Target, a DUF4364 domain-containing protein from the TACK group: MIKKRTYLDIIAEILSAASVNEGVKKTHIMYRVNLSYNQLHYYLNFLTELNLLETVELSKSKVYKITSKGKEFLKEYEKIGKILTKSST

Starting antibody Fv, heavy and light variable domains: VH: EVQLVESGGGLVKPGGSLRLSCAASGFTFILYIMHWVRQAPGKGLEWVSSILSSDVLIYYADSVKGRFTISRDNSGNSLFLQMNSLRVEDTAVYYCARLDIPDYGDGFALLFDNWGQGTLVTVSS VL: QSVLTQTPSASGTPGQRVTISCSGSRSDMNTLNLYWFQQFPGAAPQLLIYRATERASGVPARFSGSKSDTSASLAISGLRSEDEAHYYCAALKLKNLALVFGGGTKVTVL

In silico complex, binder last:
């Protein structure tokens, strides 16, 4: 049976996708994380307001990059994820 | 059925300490942002503290920073508020509240539809 | 910590429409994370409205919310004696997960 992702799973996938030095465009996040357009905007707003992501303005584009706070959250998420996923094995 | 039950309130002298608990049931506790909100007798509601993650997503009202510590025990489904250096103005009913994140359209909404009954803290000499 | 401004009281007779207001900075009010709570004496707050205009589950249609850039309103149509309570607006500030409350409005049914 396919298990629905929690909002924490989606947050972690977005932060992981944005873990490159040059940042990533929102369309890359949308496809990599498999989000609808509206989901993408809700999550990007949520994560930037929490300062887990930041926006970087490049000449004609905007990219998203994980913050140091976002990296710390991913470390904590790994602890949570191990508890949740190990109960399924 | 979602339930939140606060405990640990009581009478304490200024400068004293109390530890509040909020026992949660009926939902997967680790997934939810939790809040403490207080209400002084005859006064309005005041946000105190919020927590999602124990390392990076903990926040306090300016009036309690350095004196209060929020924490959670996810395996024990419990939220805590350690209150140190208590002042008369900390006298209030303390509520715990859950921030719910239901689907809304293609995205999500943020709701505060689950509150505990409150526990009274009285700080008096 | 910022505070939203509410009128302190409002009153009406049964069957009337009562409107209460809530104002704040553009940043506090220009958000989808805006709420109205009802509180009876001795009880916890209960959610009435979320997203400025959406009724919470089980809330009668006679409660309605609206907002502009700097203000929000709660309207109670067909006022009933059981509507006598305190009403609080609130905004969730995502930056620190703070719930910023108004001072509350006491609604009295005459």
């Amino acid at each position: 049976m396919i298990k629905k992702r929690t909002y924490l799973d989606i947050i972690a996938e977005i932060l992981s996708a944005a873990s490159v030095n040059e940042g990533v465009k929102k369309t890359h996040i949308m496809y990599r994380v498999n989000l609808s357009y509206n989901q993408l905007h809700y999550y990007l707003n949520f994560l930037t307001e929490l300062n887990l992501l930041e926006t970087v303005e490049l000449s004609k584009s905007k990219v998203y990059k994980i913050t140091s706070k976002g990296k710390e959250f991913l470390k904590e998420y790994e602890k949570i994820g191990k508890i949740l996923t190990k109960s399924s094995t | 059925e979602v339930q939140l039950v606060e405990s640990g309130g009581g009478l304490v002298k200024p400068g004293g300490s109390l530890r509040l608990s909020c026992a949660a049931s009926g939902f997967t506790f680790i997934l939810y942002i939790m809040h403490w909100v207080r209400q002084a007798p005859g006064k309005g509601l005041e946000w105190v503290s919020s927590i999602l993650s124990s390392d990076v997503l903990i926040y306090y009202a300016d009036s309690v920073k350095g004196r209060f510590t929020i924490s959670r025990d996810n395996s024990g489904n419990s939220l805590f508020l350690q209150m140190n250096s208590l002042r008369v103005e900390d006298t209030a009913v303390y509520y715990c509240a859950r921030l719910d994140i239901p689907d809304y359209g293609d995205g999500f909404a943020l709701l505060f539809d689950n509150w505990g009954q409150g526990t009274l803290v009285t700080v008096s000499s | 910590q910022s505070v939203l401004t509410q009128t302190p009281s409002a009153s009406g007779t049964p069957g009337q429409r009562v409107t209460i207001s809530c104002s704040g900075s553009r940043s506090d009010m220009n958000t989808l994370n805006l709420y109205w709570f009802q509180q009876f004496p001795g009880a916890a707050p209960q959610l009435l409205i979320y997203r400025a205009t959406e009724r919470a589950s089980g809330v009668p249609a006679r409660f309605s919310g609206s907002k502009s850039d700097t203000s929000a309103s709660l309207a109670i149509s067909g006022l009933r004696s059981e509507d006598e309570a305190h009403y609080y607006c609130a905004a969730l500030k995502l930056k620190n997960l703070a719930l910023v409350f108004g001072g509350g409005t006491k609604v009295t049914v005459l």

The site was largely helical, with exposed hydrophobic side chains among polar ones. The heavy chain met target Y7, L8 and I80 through CDR-H1, K69, F73 and E76 through CDR-H2, and K4, N38, Y42, Y43 and F46 through CDR-H3. Light CDR-L3 lay against target F46, E49 and L50.

Numbering runs sequentially along each chain, and binder residues are marked heavy or light. All structures and outcomes here were computed, and none was measured. Each variant was built on, and compared with, the best design so far.

## Variant 1

With heavy L31M+S53D+V56S+D106L engineered in, the target was predicted to find a far looser partner. No reliable pose emerged. Heavy S53 had hydrogen-bonded to target E76, which an aspartate might repel, and heavy D106 to N38, a bond leucine's side chain cannot make.

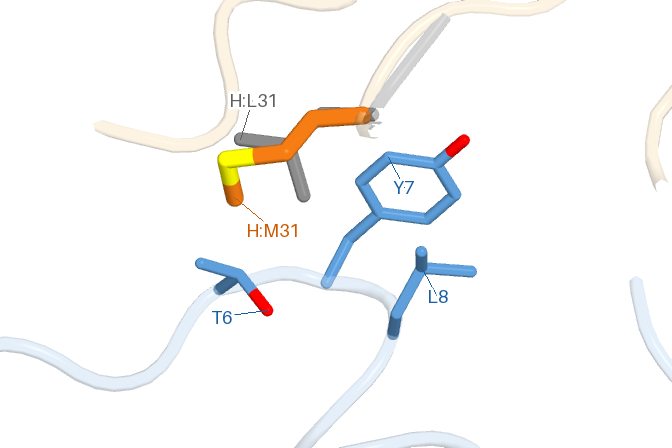
Heavy L31M laid onto the earlier pose near target T6, Y7 and L8, with the old side chain gray, the new one orange and target residues blue. Only one of the repeated predictions is pictured each time, with dashes for its possible hydrogen bonds; the text counts only contacts that most of the models share.

## Variant 2

Predicted affinity for heavy D55N + light L94A fell sharply, and the binder could not be placed with confidence. Removing the negative charge beside target E76 looked reasonable, but alanine may have been too short to cover F46 and E49 as light L94 had.

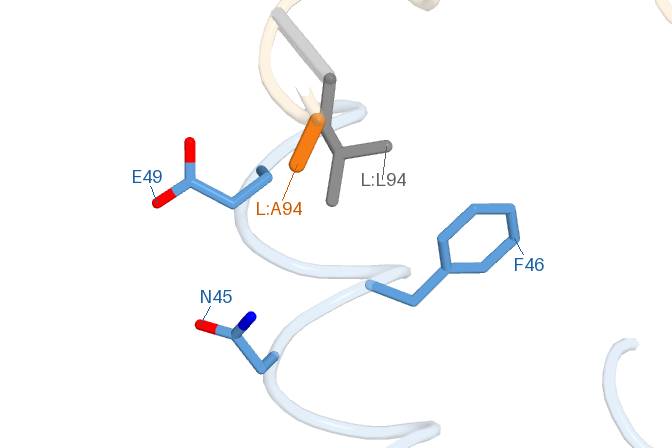
Light L94A beside target N45, F46 and E49.

## Variant 3

When light L94K+K95E was modeled, the complex was strongly destabilized and had no dependable pose. The edits put a charge where leucine had covered target F46, and an acid where lysine had grazed E49. Either could have been costly.

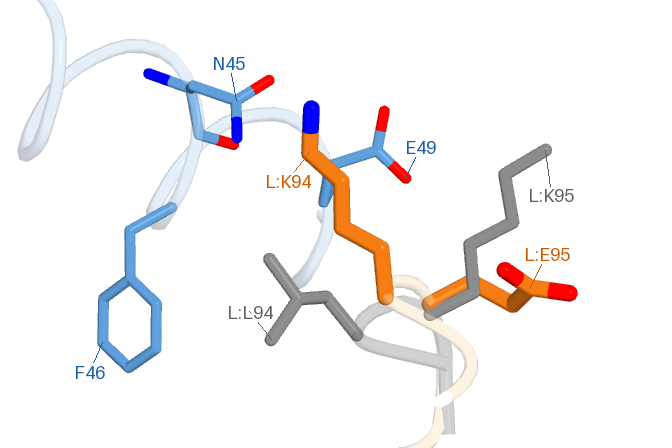
Light L94K+K95E laid onto the earlier pose near target N45, F46 and E49.

## Variant 4

For heavy S53K+S54T+L57H+I101L, predicted binding got much worse, with no trustworthy pose. Heavy S53 and L57 had both rested on target F73, whose ring may have been a poor neighbor for lysine and histidine.

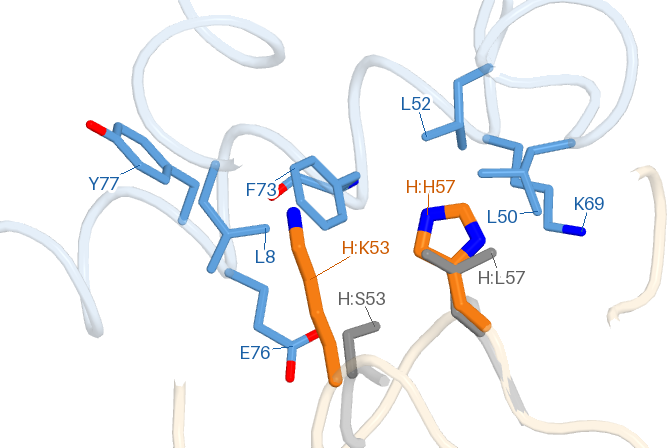
Heavy L57H+S53K laid onto the earlier pose near target L52, F73 and E76.

## Variant 5

Given heavy D103P + light L94I, the target was expected to find a tighter partner. Light I94 kept target F46 and E49 and added L50, while the backbone of heavy F108 gained a hydrogen bond to Y42. Heavy P103 gave up the salt bridge to target K4, so that pairing appeared dispensable. Broader hydrophobic cover or a stiffer CDR-H3 could explain the gain, and both edits were carried forward.

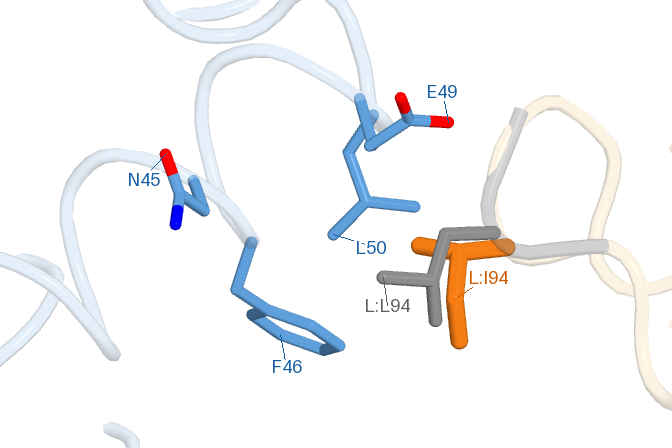
Light L94I beside target F46, E49 and L50.

## Variant 6

Predicted affinity for heavy T28V+S54G+Y59L+D106Y dropped steeply, leaving no credible pose. The edits removed the side chains through which heavy Y59 and D106 had hydrogen-bonded to target K69 and N38, and glycine may have loosened CDR-H2.

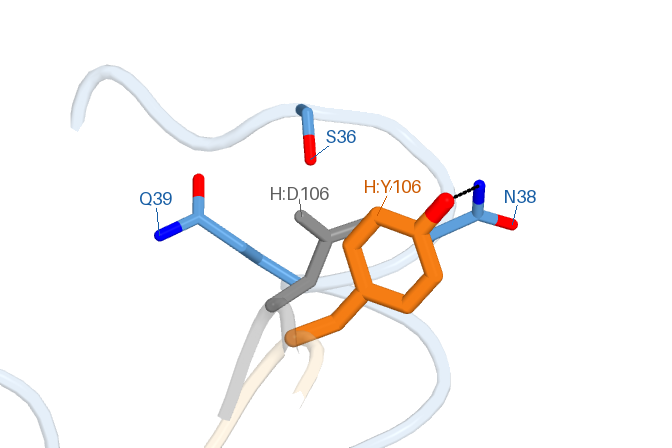
Heavy D106Y beside target S36, N38 and Q39.

## Variant 7

When heavy L52P+I101L was modeled, the complex was greatly destabilized and its arrangement uncertain. Heavy L52 had only brushed target Y7, L8 and F73, but proline could have distorted CDR-H2. Leucine at heavy 101 may also have fitted target Y7 less well than isoleucine.

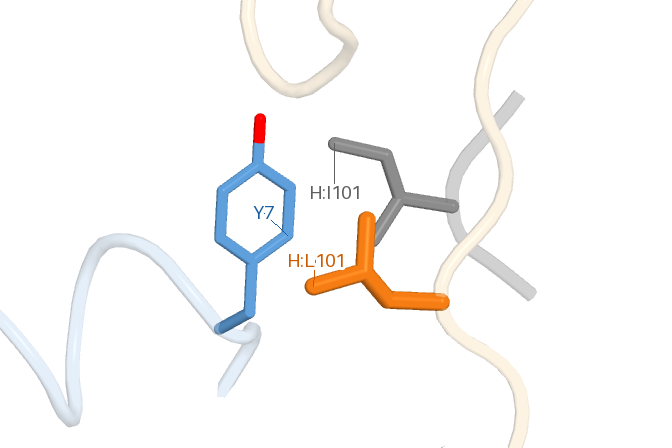
Heavy I101L beside target Y7.

## Variant 8

With heavy L31F + light L97I, computed binding got worse. Heavy F31 kept target L8 and reached L84 but lost the backbone hydrogen bond to Y7, perhaps because the ring shifted the loop. Light I97 still touched target L50.

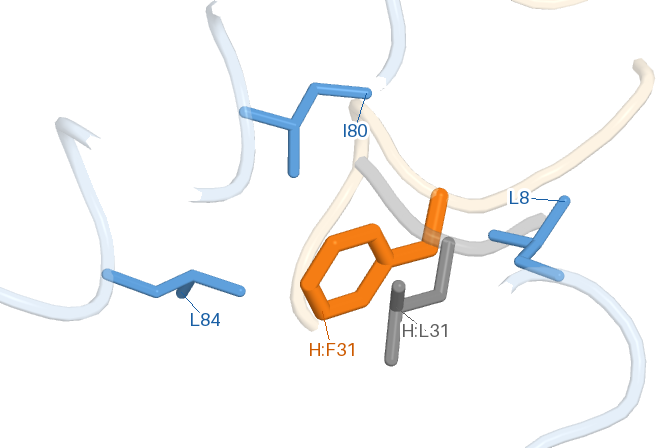
Heavy L31F among target L8, I80 and L84.

## Variant 9

Heavy L52F+S53V+S54T+I101V was predicted to give the target a tighter partner. Where leucine had made only glancing contact, heavy F52 pressed against target L8, L50 and F73. Heavy V53 exchanged a hydrogen bond to target E76 for contact with L8 and F73, and heavy T54 exchanged another for packing against E76 and I80. Heavy V101 stayed on target Y7, and heavy V56 gained a backbone hydrogen bond to K69.

Filling this hydrophobic patch seemed to outweigh the lost polar bonds, though no edit was isolated. All four were kept.

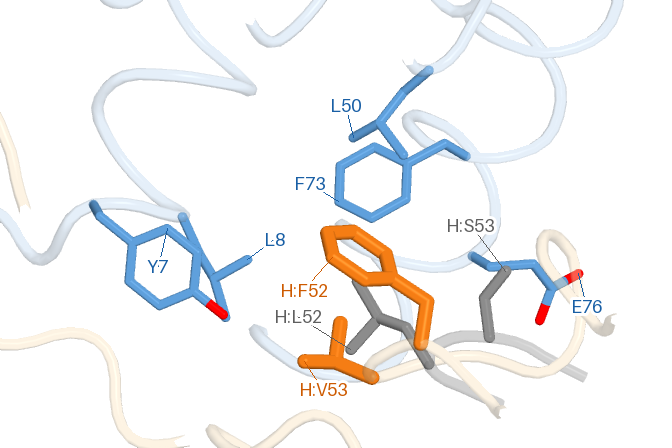
Heavy L52F+S53V near target L8, L50, F73 and E76.

## Variant 10

Predicted affinity for heavy L110V went down. Leucine had just reached target F46, and valine made no lasting contact. The backbone hydrogen bond from heavy F108 to target Y42 also disappeared, suggesting that the longer side chain had helped position CDR-H3.

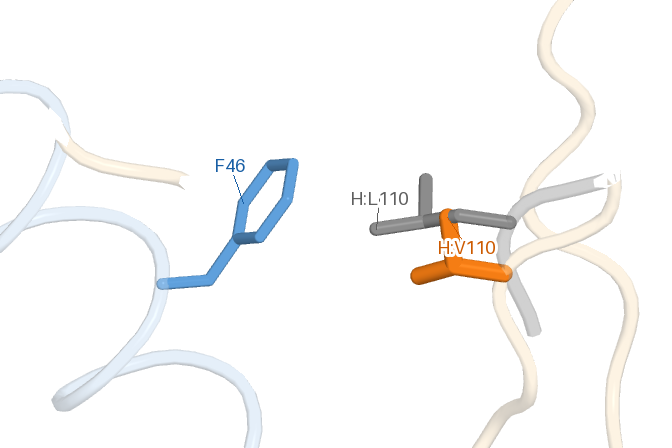
Heavy L110V near target F46.

## Variant 11

When heavy I30V was modeled, the complex was stabilized. Valine retained target I80 and L84 and added I83. The smaller side chain may have sat more comfortably against this aliphatic stretch of helix, and the edit was carried forward.

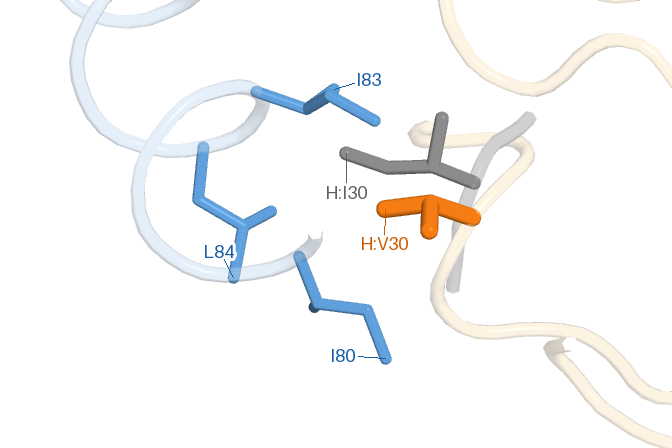
Heavy I30V against target I80, I83 and L84.

## Variant 12

For heavy T28S+V53I+L57V + light K95Q, predicted binding became far worse. Heavy I53 touched more of the target, but heavy V57 left L50 and L52 for K69. Heavy T54 lost target I80, and heavy V56 lost K69, so CDR-H2 had probably been unseated. Heavy S28 and light Q95 altered only marginal positions.

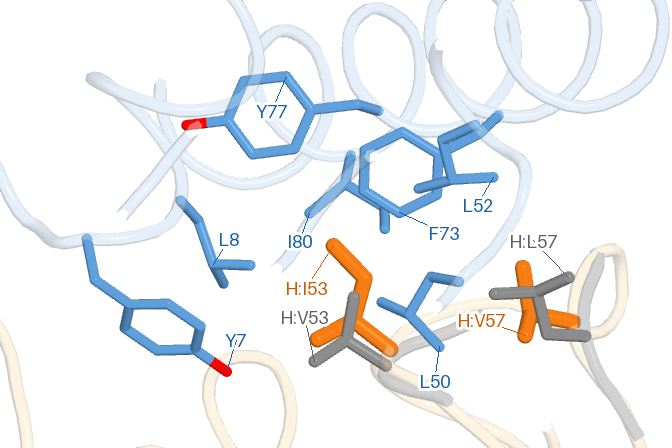
Heavy V53I+L57V near target L8, L50, L52, F73 and I80.

## Variant 13

With light M29I+L32P engineered in, the target was predicted to find an essentially unchanged partner. Neither CDR-L1 position held a steady contact before or after, and the edits were not kept.

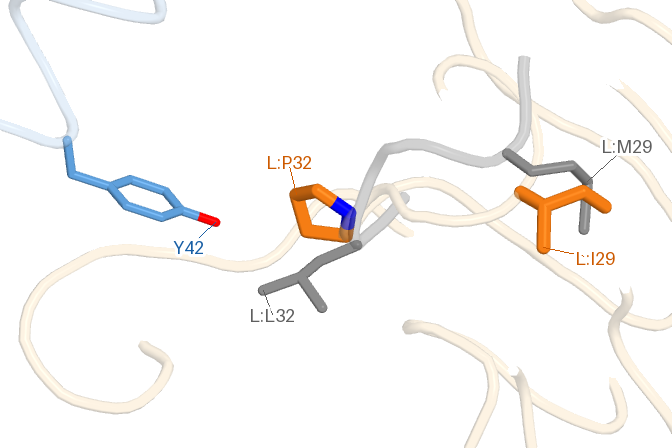
Light L32P+M29I with target Y42.

## Variant 14

Predicted affinity for heavy T28Q+V30D+L57Y + light R51L went far down, and no convincing pose was found. Heavy D30 would have put a charge against target I80, I83 and L84, and heavy Y57 might have crowded the spot leucine filled beside L50 and L52.

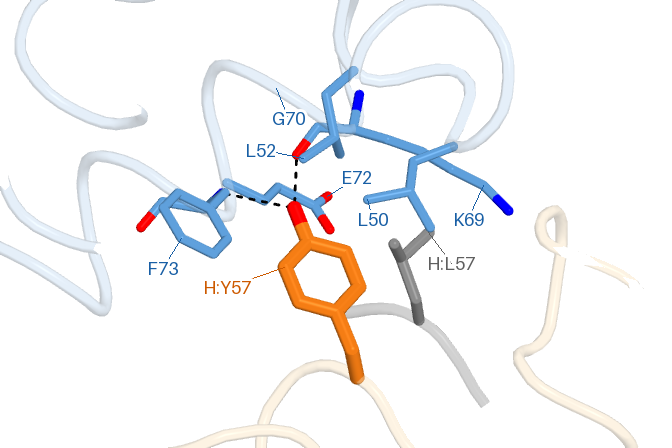
Heavy L57Y near target L50, L52, K69 and F73.

## Variant 15

When heavy V30I+L57V+D106Y + light I94H was modeled, the complex was heavily destabilized. Heavy V57 lost target L50, heavy Y106 lost N38, and light H94 lost F46 and L50. Any of these could have contributed. Heavy I30 touched the same residues as valine, target I83 included, so that contact alone did not explain valine's earlier advantage.

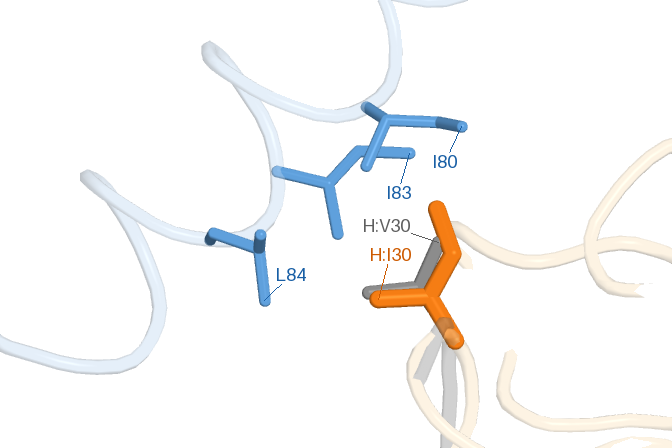
Heavy V30I against target I80, I83 and L84.

## Variant 16

With light D28N+L92F, predicted binding stayed about where it was. Both positions remained clear of the target, and neither edit was kept.

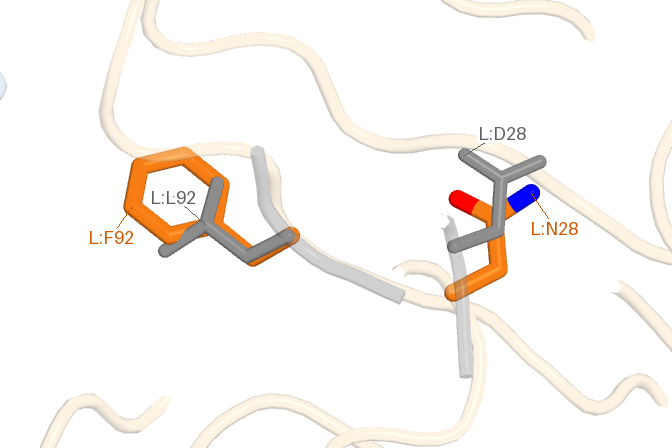
Light D28N+L92F, with no target residue close enough to draw.

## Variant 17

Heavy F108Y was expected to leave the target with much the same partner. Tyrosine kept target Y42 and Y43 but lost F46, and the contacts did not explain why that cost so little. Phenylalanine was retained.

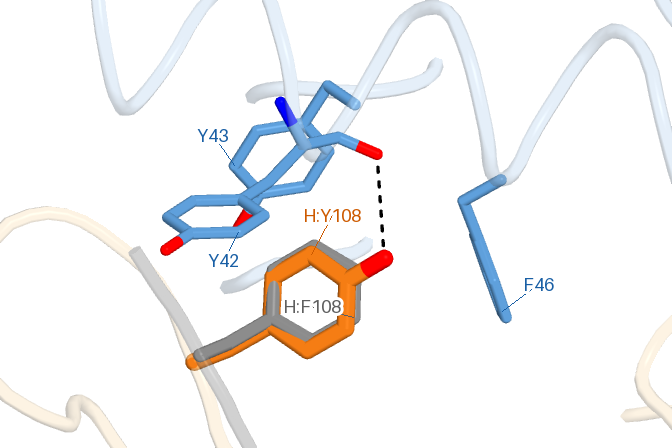
Heavy F108Y among target Y42, Y43 and F46.

## The resulting design

The best design overall was variant 11, carrying heavy I30V+L52F+S53V+S54T+I101V+D103P + light L94I. It had a confidently modeled interface and far better predicted binding than the start.

Its sequence: VH: EVQLVESGGGLVKPGGSLRLSCAASGFTFVLYIMHWVRQAPGKGLEWVSSIFVTDVLIYYADSVKGRFTISRDNSGNSLFLQMNSLRVEDTAVYYCARLDVPPYGDGFALLFDNWGQGTLVTVSS VL: QSVLTQTPSASGTPGQRVTISCSGSRSDMNTLNLYWFQQFPGAAPQLLIYRATERASGVPARFSGSKSDTSASLAISGLRSEDEAHYYCAALKIKNLALVFGGGTKVTVL

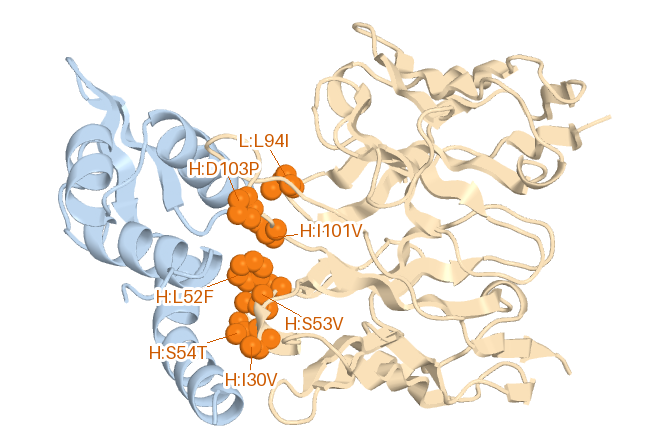
The final complex, with the target pale blue, the binder pale orange and side chains that differ from the start as orange spheres.

## What the target wanted

The predictions favored closely fitted hydrophobic cover. The best design placed an aromatic at heavy 52 and small branched residues at heavy 53 and 54, across target L8, L50, F73 and I80. Aliphatic side chains at heavy 57 and light 94 and 97 converged on target L50, and valine at heavy 101 rested on Y7. Single edits gave the clearest evidence: valine over isoleucine at heavy 30, leucine over valine at heavy 110, and either phenylalanine or tyrosine at heavy 108, against target Y42 and Y43.

The polar links retained were heavy D106 to target N38 and the backbone bonds from heavy L31 to Y7 and heavy V56 to K69. The salt bridge to target K4 appeared expendable.

The predictions disfavored variants with charges at heavy 30 or 53, alanine, lysine or histidine at light 94, proline at heavy 52, phenylalanine at heavy 31, or any tested replacement of heavy L57 or D106. These edits all came in combinations, so their individual costs remained uncertain.